# Nanobody edits against the molybdopterin synthase sulfur carrier subunit

The target was the molybdopterin synthase sulfur carrier subunit from Pseudomonadota.

Target sequence: MTSAAEPSTAAVTVLFFARLREELPQPRLHWPWSEAGTVNELRRDIAAQGNDWAALTEDLLVAVNQEMAGPEQTVKPGDEVAFFPPVTGG

Starting nanobody (numbered sequentially, not by an antibody scheme): QVQLQESGGGLVQAGGSLRLSCAASGTISSFYYVGWYRQAPGKEREFVATILGIGYIDYADSVKGRFTISRDNAKNTVYLQMNSLKPEDTAVYYCAVIDKSDPDYDYWGQGTQVTVSS

All structures here were predicted, and every statement about binding was computed from them rather than measured.

## Trial 1: D106I

The edit put isoleucine in place of D106 in the binder's CDR3, which formed salt bridges with target R21 and R28. It was predicted to diminish binding sharply, and the starting design remained the parent. The edited nanobody could not be placed reliably on the target, so its contacts were unknown. The likely cause was the loss of a negative charge between two arginines.

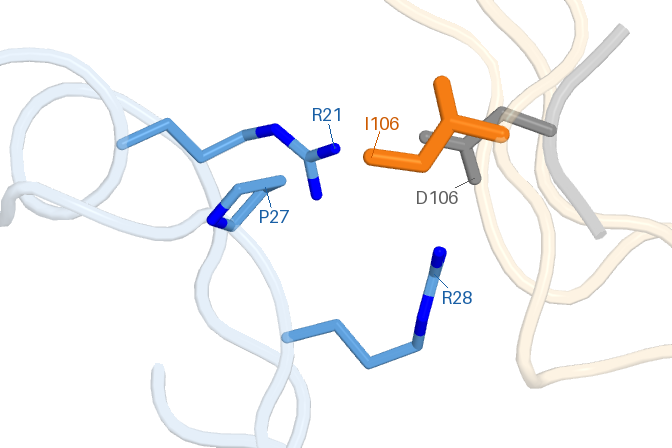
D106I near target R21, P27 and R28, with the old side chain in gray, the new one in orange and target residues in blue. These views use one predicted model apiece and draw its polar contacts as dashes; the description keeps to bonds found in a majority of the models.

## Trial 2: Y32W

Binder Y32 in CDR1, which lay against target F17, Q66 and E80 and hydrogen-bonded to E80, became tryptophan. This was predicted to boost binding, and W32 was carried forward. It kept the F17 and Q66 contacts and the hydrogen bond, and also reached target A63. Elsewhere, binder Y33 met target R21, while binder Y56 lost its packing against target P85. The larger indole probably covered more of the surface while still offering a hydrogen-bond donor.

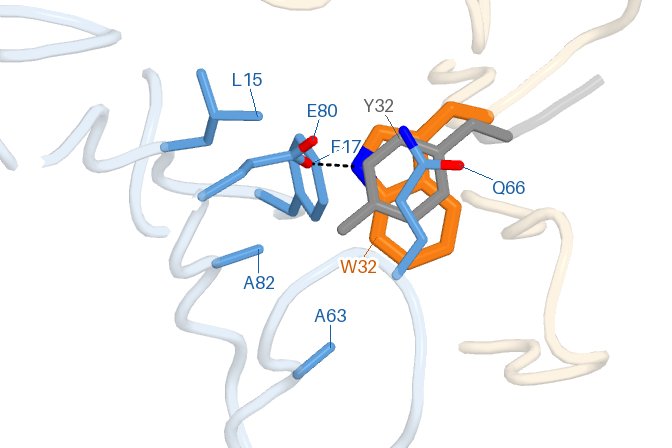
Y32W among target F17, A63, Q66 and E80.

## Trial 3: P103V

Valine replaced CDR3 residue P103, which rested on target E80 and made a backbone hydrogen bond to target R28. With a predicted boost in binding, this design became the parent. V103 preserved both interactions and added a contact with target L15. Its branched, nonpolar side chain seemed to suit that leucine on the target's sheet.

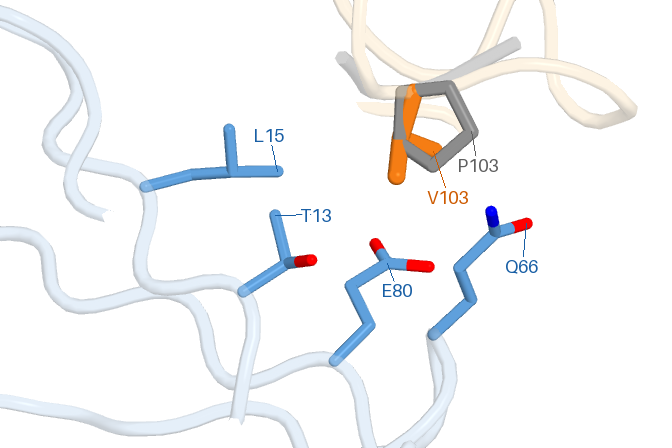
P103V beside target T13, L15 and E80.

## Trial 4: Y33L

In CDR1, Y33 sat against target F17 and was changed to leucine. Predicted binding diminished, so the parent kept its tyrosine. L33 only grazed F17. Binder W32 traded target A63 for A82, binder T50 left target A18, and binder K100 lost its backbone bond to target Q66. New contacts from binder V34 and D104 to target R21 and R28, respectively, did not make up the difference. Leucine was probably too small to stand in for an aromatic ring here.

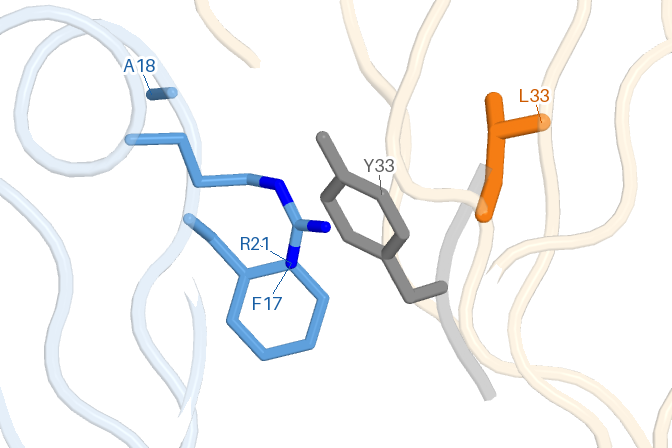
Y33L with target F17, A18 and R21.

## Trial 5: I54S

This edit exchanged I54 in CDR2, which touched target M68 and F84, for serine. It was predicted to diminish binding greatly and was dropped. S54 reached neither residue and made only a glancing contact with target Q66. A short, polar side chain presumably left the hydrophobic methionine and phenylalanine patch uncovered.

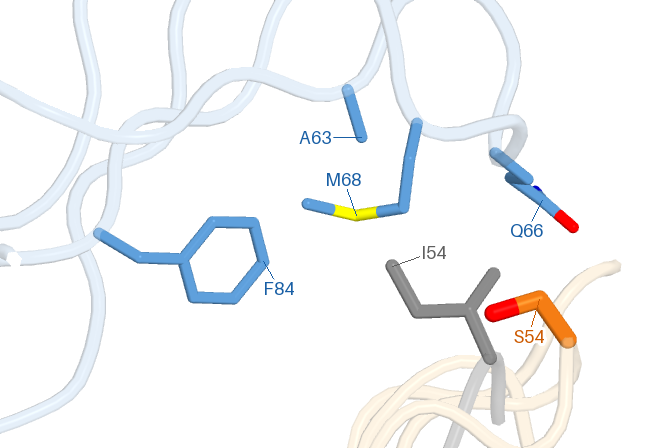
I54S near target Q66, M68 and F84.

## Trial 6: Y33W

Binder Y33, still in contact with target F17, was this time replaced by tryptophan. The edit was predicted to boost binding and joined the parent. W33 lay against both F17 and target R21. The binder's framework residue Y37 also gained contact with target E22, and binder D104 made a backbone hydrogen bond to target R28. Together with the leucine result, this suggested that a broad, flat ring suited the space between the target's phenylalanine and arginine.

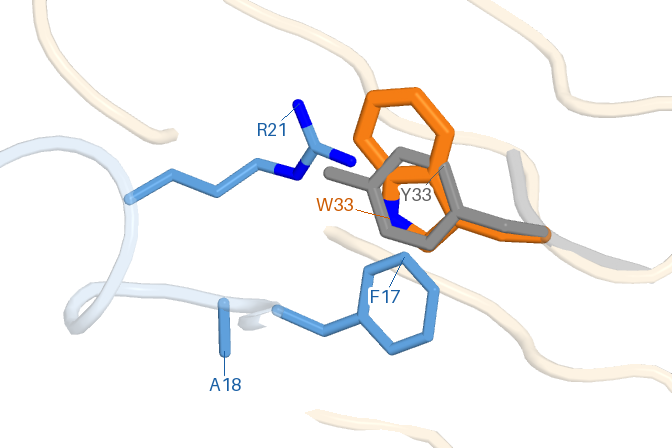
Y33W with target F17, A18 and R21.

## Trial 7: I98Y

Tyrosine was substituted for I98, a CDR3 residue that leaned on target F17. Binding was predicted to diminish steeply, and I98 stayed. Y98 left F17 for target L15 and E80 and hydrogen-bonded to E80. Meanwhile, binder W32 lost its own E80 bond and its contact with target A63, and binder K100 lost its backbone bond to target Q66. The bulkier tyrosine appeared to compete with W32, gaining one hydrogen bond at the expense of established interactions.

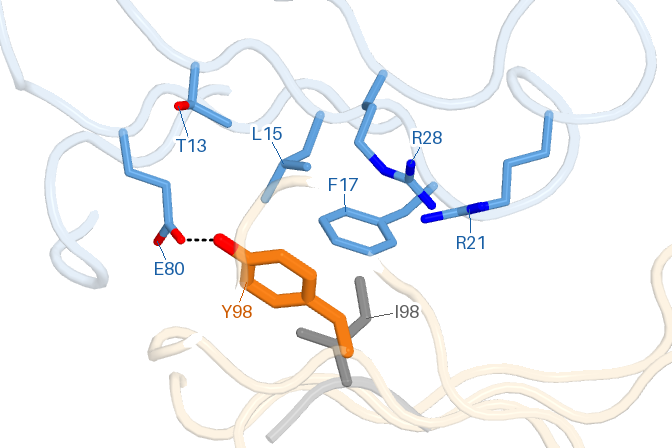
I98Y among target L15, F17 and E80.

## Trial 8: L52A

CDR2 residue L52, which spanned target F17 and F84, was shortened to alanine. The change was predicted to diminish binding by a wide margin, leaving the parent as it was. A52 still touched F84 but no longer reached F17. A single methyl group was probably too short to fill the nonpolar space between the two rings.

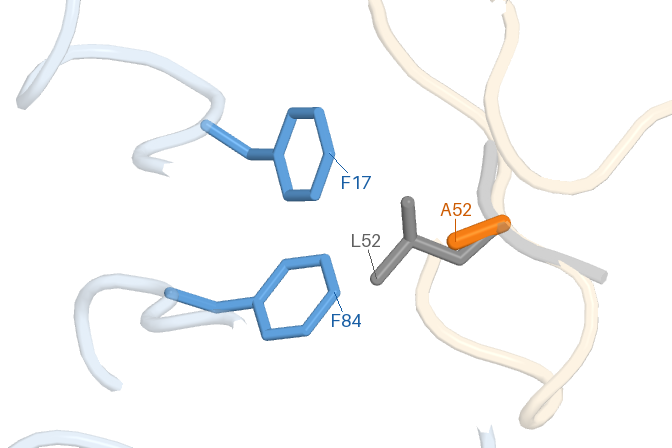
L52A beside target F17 and F84.

## Trial 9: T50Y

The small CDR2 residue T50, in contact with target A18, became tyrosine. Predicted binding was strongly diminished, and the edit was discarded. Y50 retained A18 and added target F17, so the contacts alone did not explain the result. One possibility was that the large ring fitted poorly beside F17, which several binder side chains already surrounded.

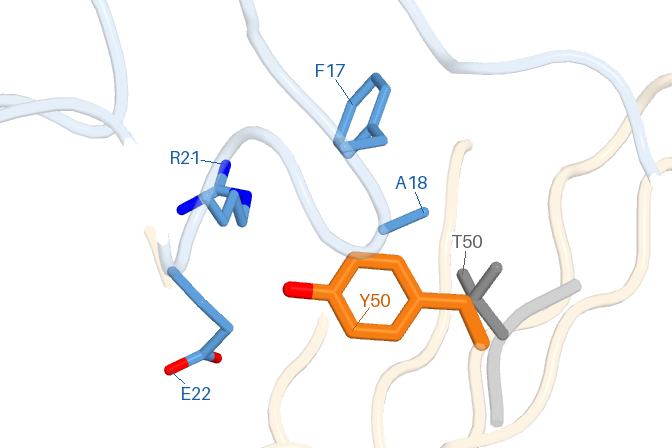
T50Y near target F17, A18, R21 and E22.

## Trial 10: D106R

Arginine reversed the charge of binder D106, the salt-bridge partner of target R21 and R28. This was predicted to diminish binding severely, so the aspartate remained. The modelled complex was too uncertain for new contacts to be read from it. Repulsion between arginines may have contributed, but neutral isoleucine had also fared badly, which pointed to the missing carboxylate as the shared cause.

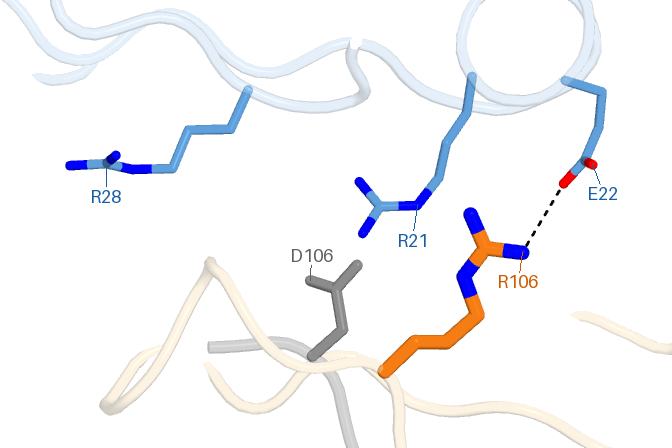
D106R with target R21, E22 and R28.

## Trial 11: W32Y

Binder W32, which contacted target F17, A63 and Q66 and hydrogen-bonded to target E80, was returned to tyrosine. The reversal was predicted to diminish binding and was not kept. Y32 touched target L15, F17, Q66 and E80 but lacked both the A63 contact and the hydrogen bond, although binder Y56 regained its packing against target P85. The reach of the indole apparently still mattered with V103 and W33 in place.

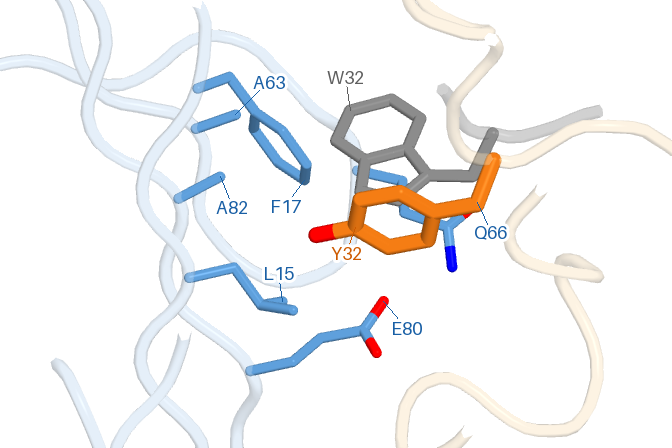
W32Y among target L15, F17, A63, Q66 and E80.

## Trial 12: I57Y

I57 in CDR2, which only brushed target V87, was changed to tyrosine. Predicted binding stayed about level, and the parent retained isoleucine. Y57 made the same marginal contact with V87. The position probably lay too far toward the rim of the interface for a larger side chain to matter.

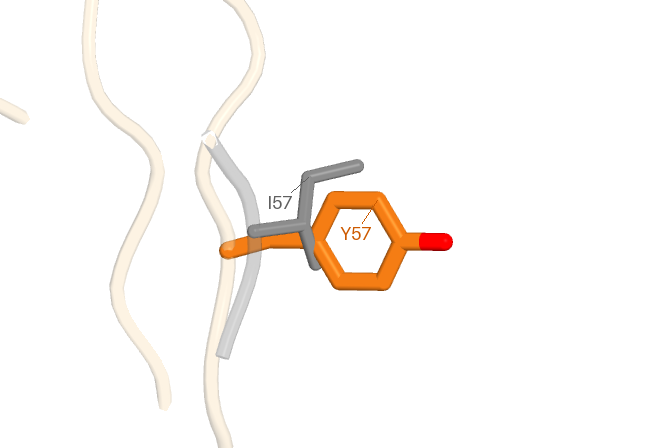
I57Y, with no target residue near enough to be drawn.

## Trial 13: Y105R

The edit placed arginine at CDR3 position 105, where tyrosine had made only faint contact with target R28. It was predicted to boost binding, and R105 entered the parent. The arginine likewise barely reached R28, and binder D104 lost its backbone hydrogen bond to that residue. These contacts did not account for the gain, which might have come from a change in loop shape or overall charge.

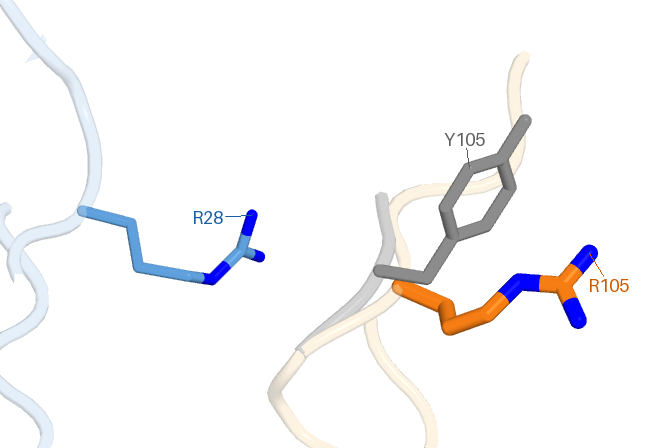
Y105R beside target R28.

## Trial 14: W32Y

With R105 now present, tyrosine again replaced binder W32, which still met target F17, A63 and Q66 and bonded to target E80. Once more binding was predicted to diminish, and W32 was retained. Y32 lay against target L15, F17, Q66 and E80 without the A63 contact or the hydrogen bond. Binder I54 picked up Q66, but binder K100 lost its backbone bond to Q66 and binder V103 slipped off L15. The repeat suggested that the preference for tryptophan held with either residue at position 105.

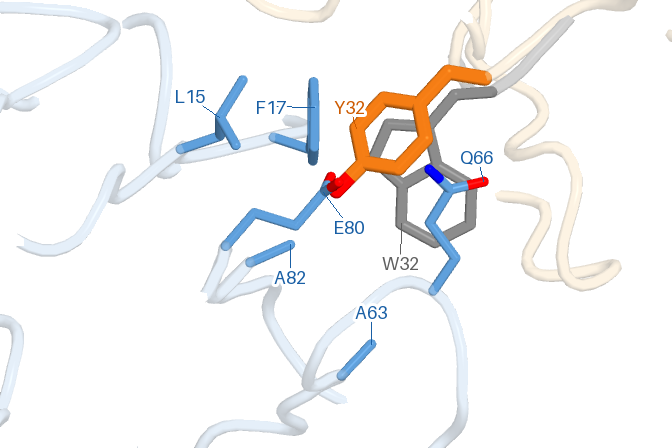
W32Y with target L15, F17, A63, Q66 and E80.

## Trial 15: W32F

Phenylalanine was tried next in place of binder W32, with its contacts to target F17, A63 and Q66 and its hydrogen bond to target E80. The prediction was for diminished binding, so the parent stood. F32 touched target L15, F17 and Q66, and binder I54 gained Q66, but the new ring missed A63 and had no donor for E80. Because the starting tyrosine had bonded to E80 and still trailed tryptophan, the indole's size and shape probably mattered beyond that bond.

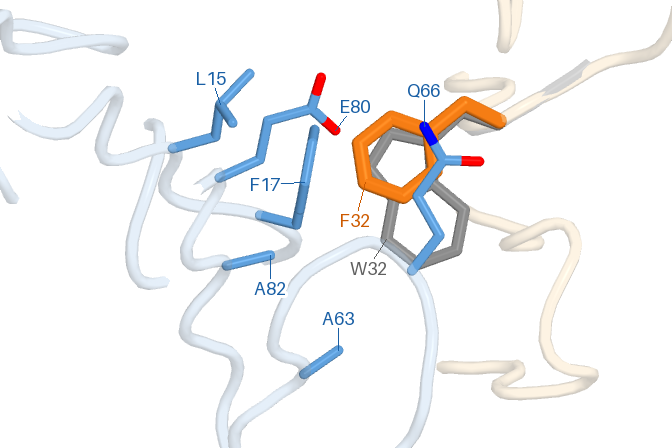
W32F among target L15, F17, A63, Q66 and E80.

## Trial 16: D58S

Serine replaced D58, a CDR2 residue resting against target V87. The edit left predicted binding essentially unchanged and was not carried forward. S58 gave up V87 and only skimmed target A18. Unlike binder D106, this aspartate had no salt bridge to the target, which may explain why it was dispensable.

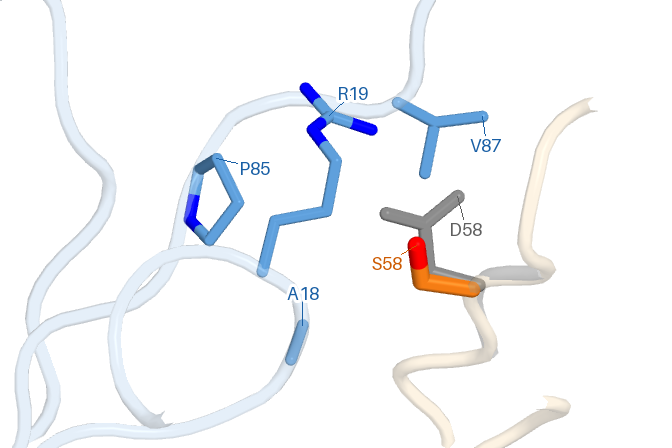
D58S near target A18, R19, P85 and V87.

## Trial 17: V103K

Binder V103, which touched target L15 and E80 and made a backbone hydrogen bond to target R28, became lysine. This was predicted to diminish binding heavily, and valine stayed. K103 kept the backbone bond and the E80 contact but lost L15, and binder D104 lost a hydrogen bond to target H30. No salt bridge formed with E80 despite the opposite charges. The site seemed to reward compact nonpolar packing more than a long, charged side chain.

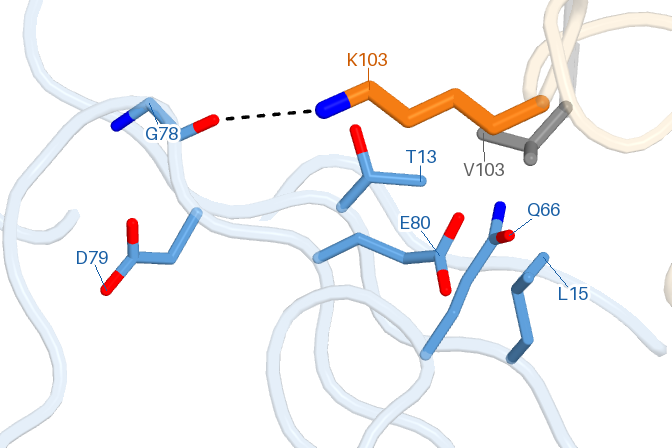
V103K beside target L15, D79 and E80.

## The best design and what the target wanted

The best design carried Y32W, Y33W, P103V and Y105R. Together these edits were predicted to boost binding greatly over the start, and the interface was modelled with confidence.

Best sequence: QVQLQESGGGLVQAGGSLRLSCAASGTISSFWWVGWYRQAPGKEREFVATILGIGYIDYADSVKGRFTISRDNAKNTVYLQMNSLKPEDTAVYYCAVIDKSDVDRDYWGQGTQVTVSS

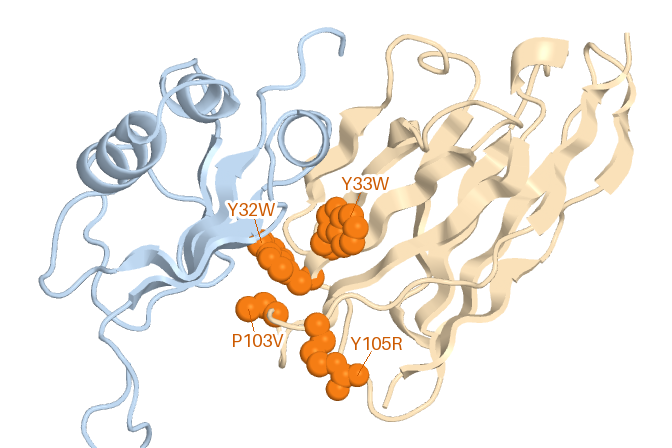
The whole complex, with the target in pale blue, the binder in pale orange and the side chains changed from the start as orange spheres.

The predictions favored a hydrophobic cluster around target F17, formed by binder W32, W33, L52 and I98. Tryptophan was the best residue tried at both CDR1 positions, reaching target A63 and E80 from position 32 and target R21 from position 33. Aliphatic side chains were preferred at binder positions 52 and 98, at 54 against target M68, and at 103 against target L15. The models also favored a negative charge at binder position 106, paired with target R21 and R28. Arginine at binder position 105 helped for reasons that remained unclear.

Binder Y37 and F47 near target E22, and binder Y56 across target L61, F84, P85 and V87, also formed part of the modelled interface but were never edited. Binder positions 57 and 58 each tolerated the one edit tried. The predictions argued against removing the binder's acid at 106, shrinking 32, 33, 52 or 54, placing a bulky tyrosine at 50 or 98, and putting lysine at 103.